# Mutating a nanobody against a phage tail protein

The target was a phage tail protein from a Pseudomonadota bacterium: MIYRNFYKTISDGTIDLDSDTIKVMLCDGSYVPDISHEFKSHITGEVTGTGYTAGGATLANKSIVLDGNESKFDADDVIWGGSTLTARFAVMYASTGVDATSPLIGVWDFGSDKSTNNSAFELTWSSTGILRFKAAA

The starting nanobody, numbered sequentially rather than by an antibody scheme, was: QVQLVESGGGLVQPGGSLRLSCAASGFTFSNYIMNWYRQVPGQGLEWVTSIFPFGFTRYADSVKGRFTVSRDNPKSTVSLQMNSLKPEDTGVYYCMAVTLRDENNRHWGQGTQVTVSS

Here is the predicted structure of the unmutated complex.
Amino acid sequence: MIYRNFYKTISDGTIDLDSDTIKVMLCDGSYVPDISHEFKSHITGEVTGTGYTAGGATLANKSIVLDGNESKFDADDVIWGGSTLTARFAVMYASTGVDATSPLIGVWDFGSDKSTNNSAFELTWSSTGILRFKAAA
Amino acid sequence: QVQLVESGGGLVQPGGSLRLSCAASGFTFSNYIMNWYRQVPGQGLEWVTSIFPFGFTRYADSVKGRFTVSRDNPKSTVSLQMNSLKPEDTGVYYCMAVTLRDENNRHWGQGTQVTVSS
Repeated sequence: MIYRNFYKTISDGTIDLDSDTIKVMLCDGSYVPDISHEFKSHITGEVTGTGYTAGGATLANKSIVLDGNESKFDADDVIWGGSTLTARFAVMYASTGVDATSPLIGVWDFGSDKSTNNSAFELTWSSTGILRFKAAA
Repeated sequence: QVQLVESGGGLVQPGGSLRLSCAASGFTFSNYIMNWYRQVPGQGLEWVTSIFPFGFTRYADSVKGRFTVSRDNPKSTVSLQMNSLKPEDTGVYYCMAVTLRDENNRHWGQGTQVTVSS
């Protein structure tokens, strides 16, 4: 799910997916995804646990490329090694280091609680990329 | 050398108005999100408002409808129009700059005193 405000922030140049600091945080099932949430300060239920640092992980090796009639945003998979945590959602956002000014991008629902016990928690992005922007026909 | 210099503070009666200004230098102002914070006596530092490079604004609930933030990118200034001031608005107001380019990069001004008292 893409947060509604992301269409504004990407369109007006507030977010540059390629050059900005983009992070992914993990949330437990107490978070209720809400398309109208705009900033990291609206997010509740961030996980705690061994191997996880508040705020989540920074995306590495981001790219934006053309793929047919679409633009594809992609990055390296994200791994929390040696982790002990339970998460239901991944929330992606652009970060200023200040929650009130860190705009949200999207939330991915794992469909159920996913747990680790001193093991790797891994977010594996689709082979077709993290986000795709399709040209209208 | 980065500098943020606040001005426009002072003593005002309840219900009055003040306009704060923050002059910035030493960085590309148009790439930064500008913020106002305040230090209220006996409380911690409180976020007041933010304005994004293209004019998107956010306000703390306590100031919505009373305060208006604006920016002038050519002049590298951000302003805070404060109306209907209350004694609880008393504090030192700070200008602060952050950027999405580097989440560890932030700059603070020295502050300007606002006192709301009868």

Every structure and binding outcome here was computed, so read them as plausible guesses from a prediction model rather than as measurements.

## Round 1: F54M, E103Q and R106K

In the starting binder, Phe54 of CDR2 lay against target Asp12, Gly13 and Thr14. In CDR3, Glu103 touched target Thr21, Ser95 and Thr96, with a salt bridge to Lys23 and a hydrogen bond to Ser95. Binder Arg106 hydrogen-bonded to the backbone of target Gly97.

The F54M/E103Q/R106K variant was predicted to bind far less tightly than the start, which remained the working design. No reliable binding mode emerged, and the three mutations could not be judged separately.

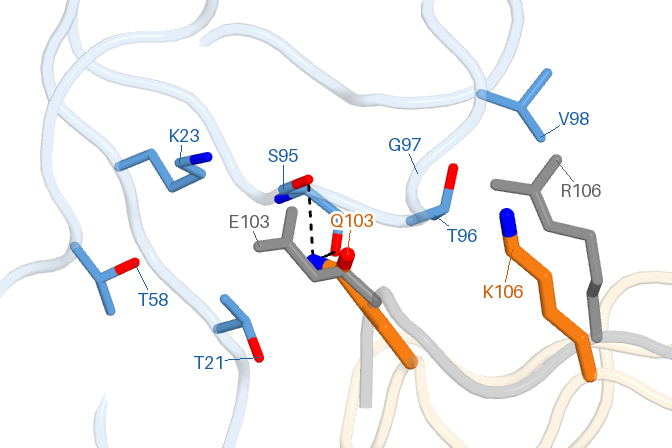
E103Q and R106K are shown with old side chains gray, new ones orange, and target residues including Lys23, Ser95 and Gly97 blue. In every panel, a dashed line is a polar contact in that particular model; the text follows the consensus of the predictions, so the two can differ.

## Round 2: R58F

Binder Arg58, in CDR2, rested on target Phe39 and hydrogen-bonded to the backbone of target Ala100. Modeling suggested that R58F cost the binder much of its affinity, and it was discarded. The variant could not be placed with confidence. Phenylalanine has no side-chain hydrogen-bond donor, which may have mattered beside that backbone.

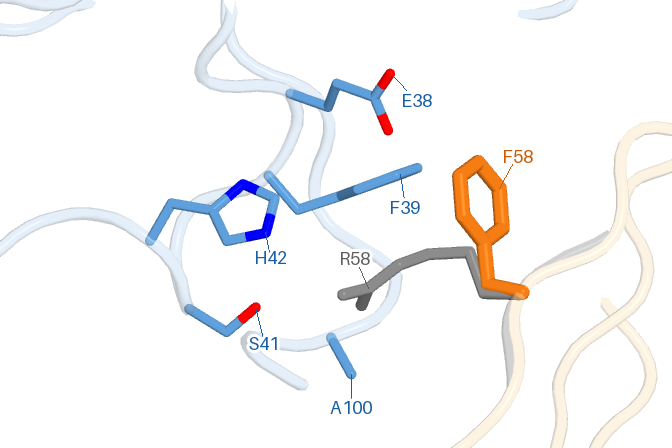
R58F is overlaid on the earlier design's pose, near target Phe39 and Ala100.

## Round 3: R106V

Binder Arg106 reached the backbone of target Gly97. R106V probably left the binder much more weakly bound, according to the model, and was dropped. No dependable complex was found. Short, nonpolar valine presumably could replace neither arginine's reach nor its hydrogen bond.

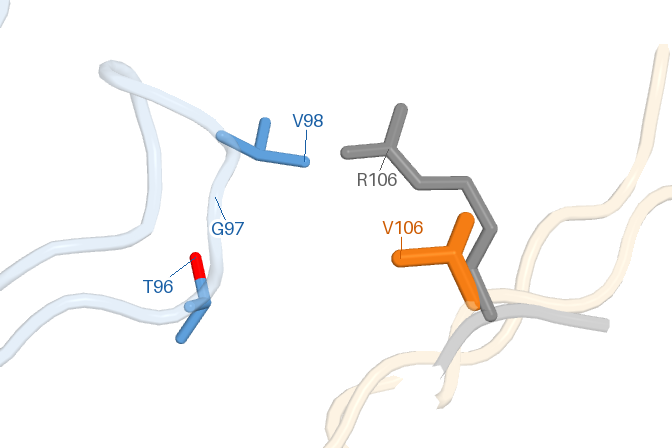
R106V is shown beside target Thr96, Gly97 and Val98.

## Round 4: E103N

Binder Glu103 paired with target Lys23 and hydrogen-bonded to Ser95. The prediction for E103N was a large impairment, so glutamate stayed. The variant's position on the target was uncertain. Asparagine is shorter and neutral, so loss of the salt bridge was a reasonable suspect.

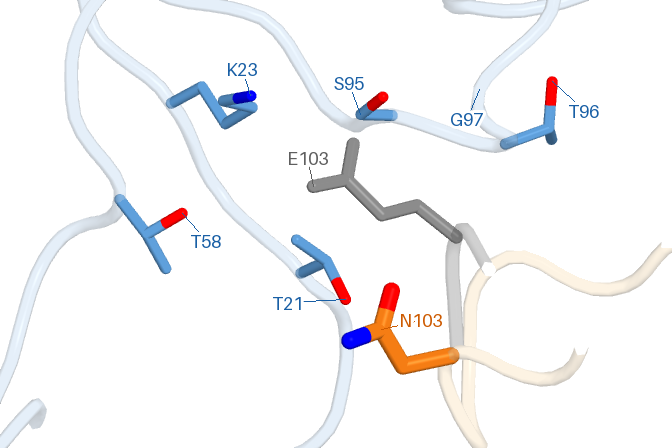
E103N is overlaid on the earlier design's pose, near target Lys23, Ser95 and Thr96.

## Round 5: D102S

Binder Asp102, in CDR3, only grazed target Thr21. With D102S, the modeled complex seemed about as tightly bound, and the working design was unchanged. Serine brushed target Thr21 and Thr96, while binder Glu103 gained contact with target Gly97. Apparently the charge at this peripheral position contributed little.

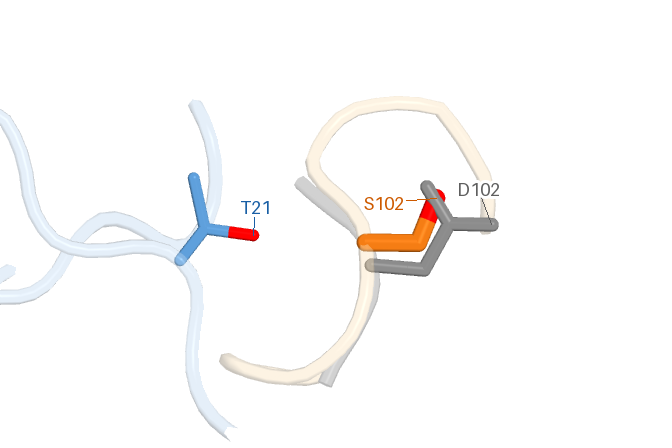
D102S is shown beside target Thr21.

## Round 6: E103L

E103L put a hydrocarbon side chain where the binder's glutamate had met target Lys23 and Ser95. It was worth a look because it sharply impaired predicted binding, leaving no convincing pose, and it was rejected. Leucine offers bulk but no salt bridge or side-chain hydrogen bond, suggesting that filling this space was not enough.

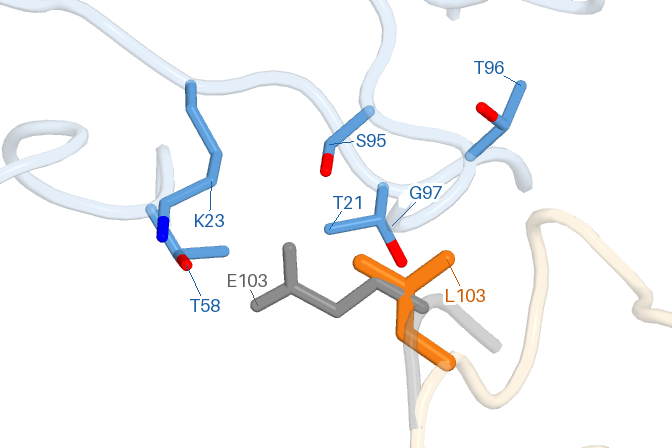
E103L is shown with target Thr21, Lys23, Ser95 and Thr96.

## Round 7: L100H

Binder Leu100, in CDR3, nestled among target Thr14, Asp20, Ala94, Ser95 and Thr96, while its backbone hydrogen-bonded to target Thr21. The L100H variant was predicted to bind far less tightly than the working design and was set aside. Its placement was unreliable. A flat, polar ring may have fitted poorly here, perhaps disturbing the backbone bonds too.

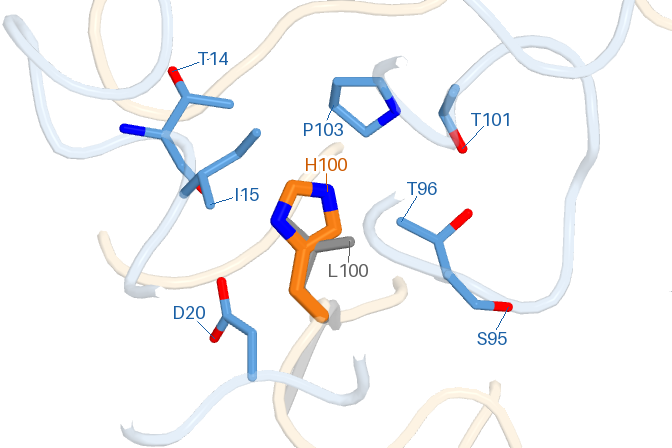
L100H is shown among target Thr14, Asp20, Ser95 and Thr96.

## Round 8: R101K

Binder Arg101, in CDR3, formed a salt bridge with target Asp20. Modeling suggested that, upon R101K, the binder gained affinity, and this became the working design. Lysine kept that bridge, added another to target Asp16 and hydrogen-bonded to target Ser19. Its compact charged tip may have suited this acidic loop better than arginine's broad guanidinium group.

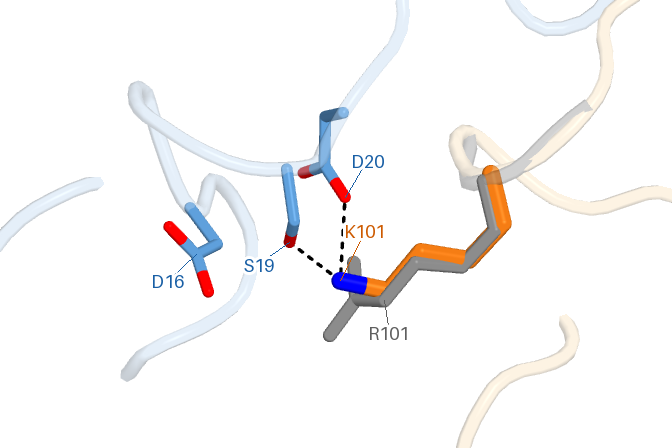
R101K is shown with target Asp16, Ser19 and Asp20.

## Round 9: R58N

In the new working design, binder Arg58 leaned on target Phe39. R58N probably left predicted binding about as tight, and the variant was not adopted. Asparagine made only glancing contact with target Phe39 and Ala100. Arginine's length and charge therefore seemed dispensable, at least with a polar replacement.

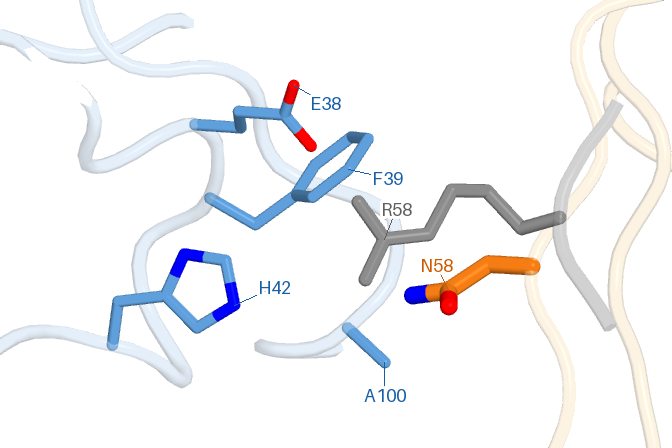
R58N is shown near target Glu38, Phe39, His42 and Ala100.

## Round 10: F54K, F56L and D102S

In the binder's CDR2, Phe54 now lay against target Gly13 and Phe56 against target Phe39, while binder Asp102 skimmed target Thr21. The computed verdict on F54K, F56L and D102S together was a probable improvement, and all three were carried forward.

The new contacts were light: Lys54 with target Asp12, Leu56 with target Lys8 and Phe39, and Ser102 with target Thr21 and Thr96. Elsewhere, the binder's framework Trp47 and its Arg58 gained packing against target Ala100, and binder Phe52 reached target Pro103, although binder Lys101 lost its bridge to target Asp16. Removing two bulky rings may have let their neighbors settle closer, but no single mutation could take the credit.

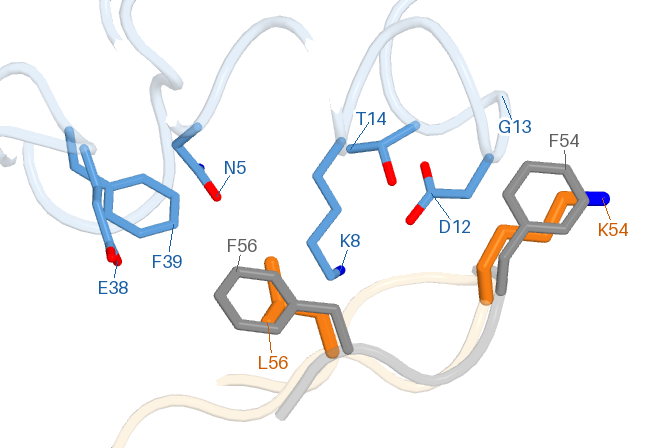
F56L and F54K are shown near target Lys8, Asp12, Gly13 and Phe39.

## Round 11: F52Q

Binder Phe52, in CDR2, sat among target Thr14, Phe39, Thr101 and Pro103. With F52Q, the modeled complex seemed much more loosely bound, so phenylalanine stayed. Glutamine managed only a faint touch on target Thr14. Binder Trp47 and Arg58 lost their packing against target Ala100, though binder Arg106 picked up target Val98. The ring probably supported this whole patch in a way a flexible amide could not.

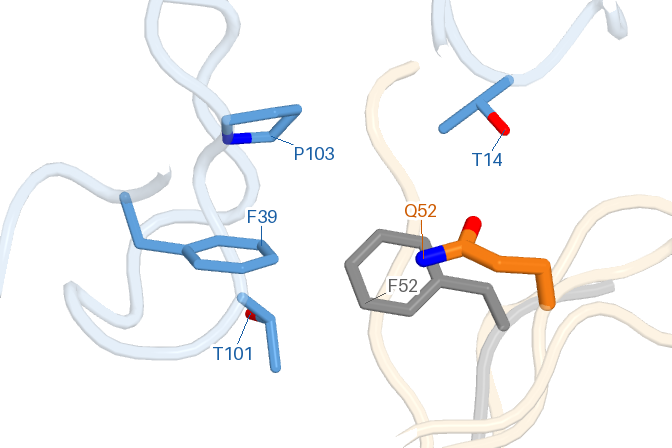
F52Q is shown among target Thr14, Phe39, Thr101 and Pro103.

## Round 12: F52Y

F52Y added a hydroxyl to that same binder ring between target Thr14, Phe39, Thr101 and Pro103. It was notable because even this small addition impaired predicted binding, and it was not kept. Tyrosine retained target Thr14 and hydrogen-bonded to the Thr101 backbone, but gave up Phe39 and Pro103. Binder Trp47 and Arg58 again lost their hold on target Ala100. Accommodating the hydroxyl apparently cost more packing than the new bond repaid.

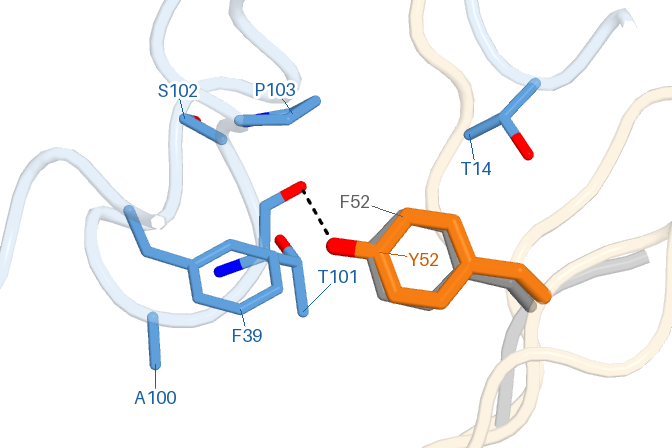
F52Y is shown with target Thr14, Phe39, Ala100, Thr101 and Pro103.

## Round 13: L100I

Binder Leu100 contacted target Asp20, Ala94, Ser95 and Thr96, with its backbone bonded to Thr21. By the prediction, L100I probably left the binder far less tightly bound, so leucine was retained. No trustworthy pose resulted. Isoleucine is similarly hydrophobic but branches closer to the backbone, so this result, alongside histidine's, pointed to a requirement for shape.

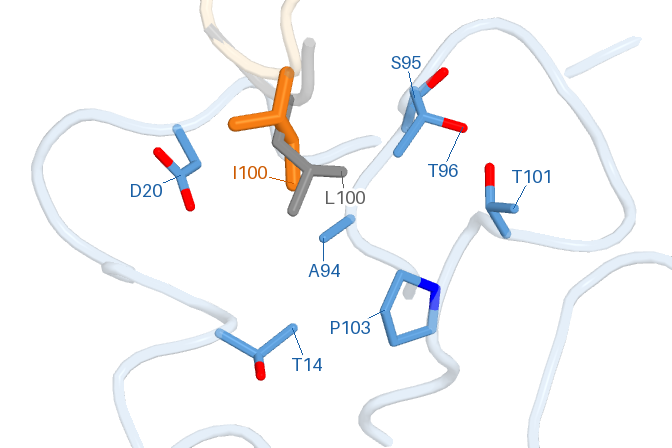
L100I is shown among target Asp20, Ala94, Ser95 and Thr96.

## Round 14: R58N

R58N came up again, now alongside Lys54, Leu56 and Ser102. Here binder Arg58 touched target Phe39 and Ala100 and hydrogen-bonded to the latter's backbone. The model's call was a probable improvement, and the mutation joined the working design.

Asparagine kept both the Phe39 contact and the hydrogen bond, while binder Leu56 settled onto target Phe39. A shorter side chain may have made the same bond with less crowding. Since this mutation had been neutral in round 9, its value seemed to depend on the surrounding sequence.

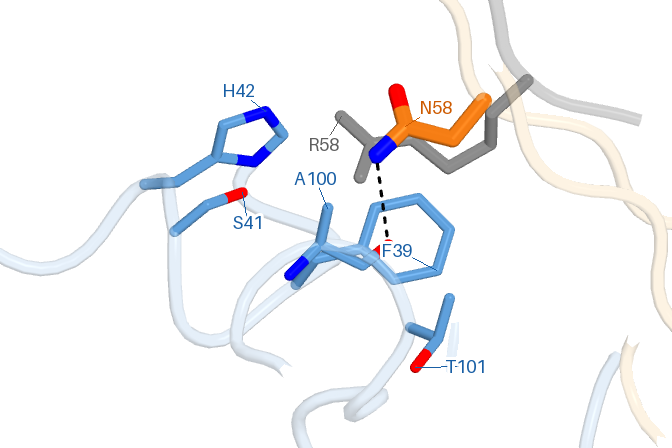
R58N is shown near target Phe39, Ala100 and Thr101.

## Round 15: S50L, N58K and E103D

Binder Ser50, in CDR2, scarcely reached target Thr101, and binder Asn58 engaged target Phe39 and Ala100. Binder Glu103 bonded to target Lys23 and Ser95 while lying against Thr96 and Gly97. The S50L/N58K/E103D variant was predicted to bind far less tightly than the working design and was discarded.

Leu50 grazed target Ala100 and Thr101. Lys58 stayed on target Phe39 and bridged to Glu38, but lacked the Ala100 hydrogen bond. Asp103 preserved the bonds to target Lys23 and Ser95. Binder Val98 and Leu100 gained target Thr101 and Pro103, respectively, while binder Trp47 and Leu56 lost their packing against target Ala100 and Phe39. Those losses may have dominated, but the contacts did not clearly explain so large a drop or single out a mutation.

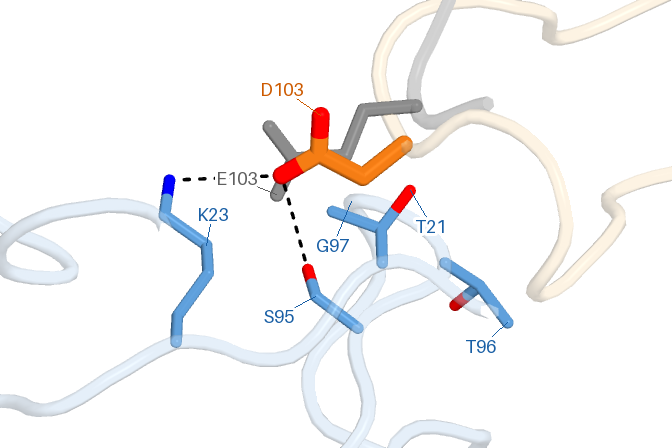
E103D is shown with target Thr21, Lys23, Ser95, Thr96 and Gly97.

## Round 16: L56G

Binder Leu56 rested against target Phe39. Modeling suggested a large loss of affinity upon L56G, and leucine stayed. Glycine made no lasting contact with the target. It probably uncovered part of the target's aromatic ring and may also have loosened CDR2.

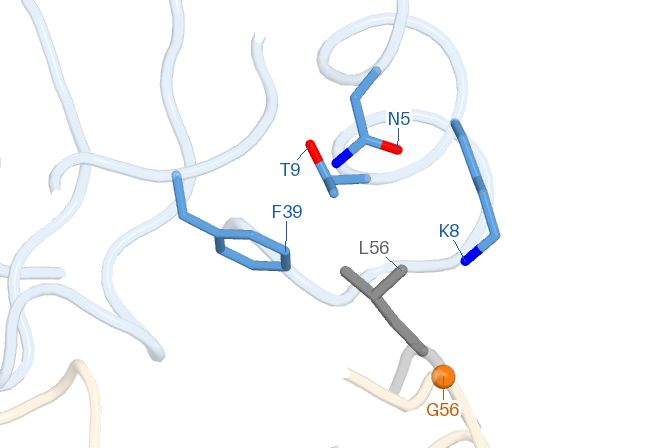
L56G is shown near target Asn5, Lys8, Thr9 and Phe39.

## Round 17: T57L

Binder Thr57, in CDR2, had only marginal contact with target Phe39. With T57L, the predicted complex seemed about as tightly bound, and the mutation was not taken up. Leucine's contact was similarly faint, suggesting that this side chain contributed little to the interface.

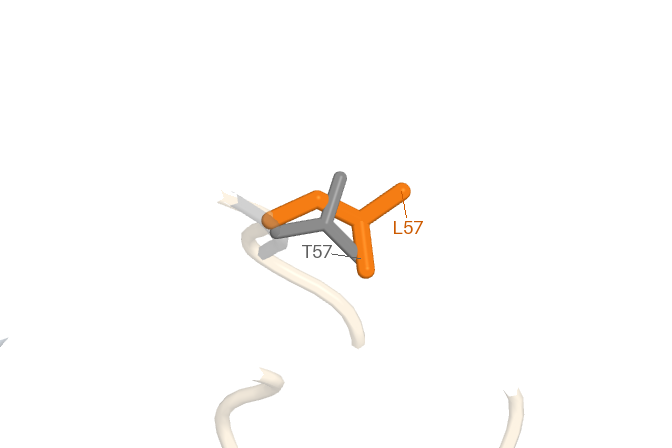
T57L is shown with no target residue close enough to be drawn.

## The final design and what the target wants

The best design came from round 14 and carried F54K, F56L, R58N, R101K and D102S. It was predicted to bind far better than the start, with a confidently modeled interface.

Its sequence was: QVQLVESGGGLVQPGGSLRLSCAASGFTFSNYIMNWYRQVPGQGLEWVTSIFPKGLTNYADSVKGRFTVSRDNPKSTVSLQMNSLKPEDTGVYYCMAVTLKSENNRHWGQGTQVTVSS

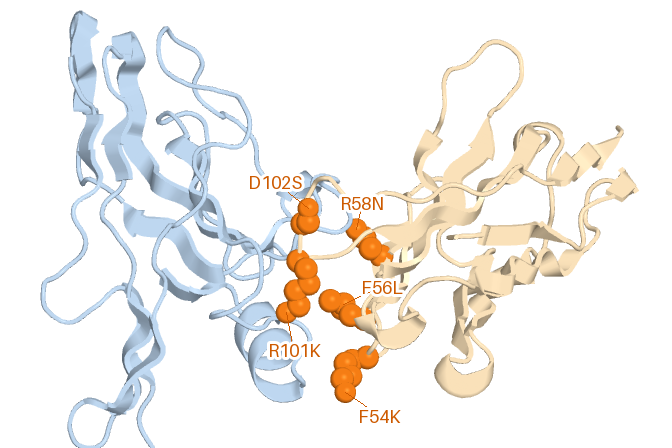
The final complex is shown with the target pale blue, the binder pale orange and the side chains that differ from the start as orange spheres.

In the binder's CDR3, the predictions favored leucine at 100, fitted against target Asp20 and Ala94 to Thr96, and lysine at 101 beside target Ser19 and Asp20. They also favored glutamate at 103 for target Lys23 and Ser95, and arginine at 106 to reach the backbone of target Gly97.

In CDR2, they favored a cluster around target Phe39: phenylalanine at binder position 52, a hydrophobic side chain such as leucine at 56 and, in the final background, asparagine at 58 bonding to the backbone of target Ala100. Binder positions 57 and 102 looked tolerant, while Lys54 was never tested alone. Binder Ile33, Trp47 and Val98 also made contact but were never varied.

The predictions argued against polar groups at binder position 52, glycine at 56, phenylalanine at 58, a reshaped side chain at 100, a neutral one at 103 and valine at 106. They also cautioned against trading established packing for a new polar bond.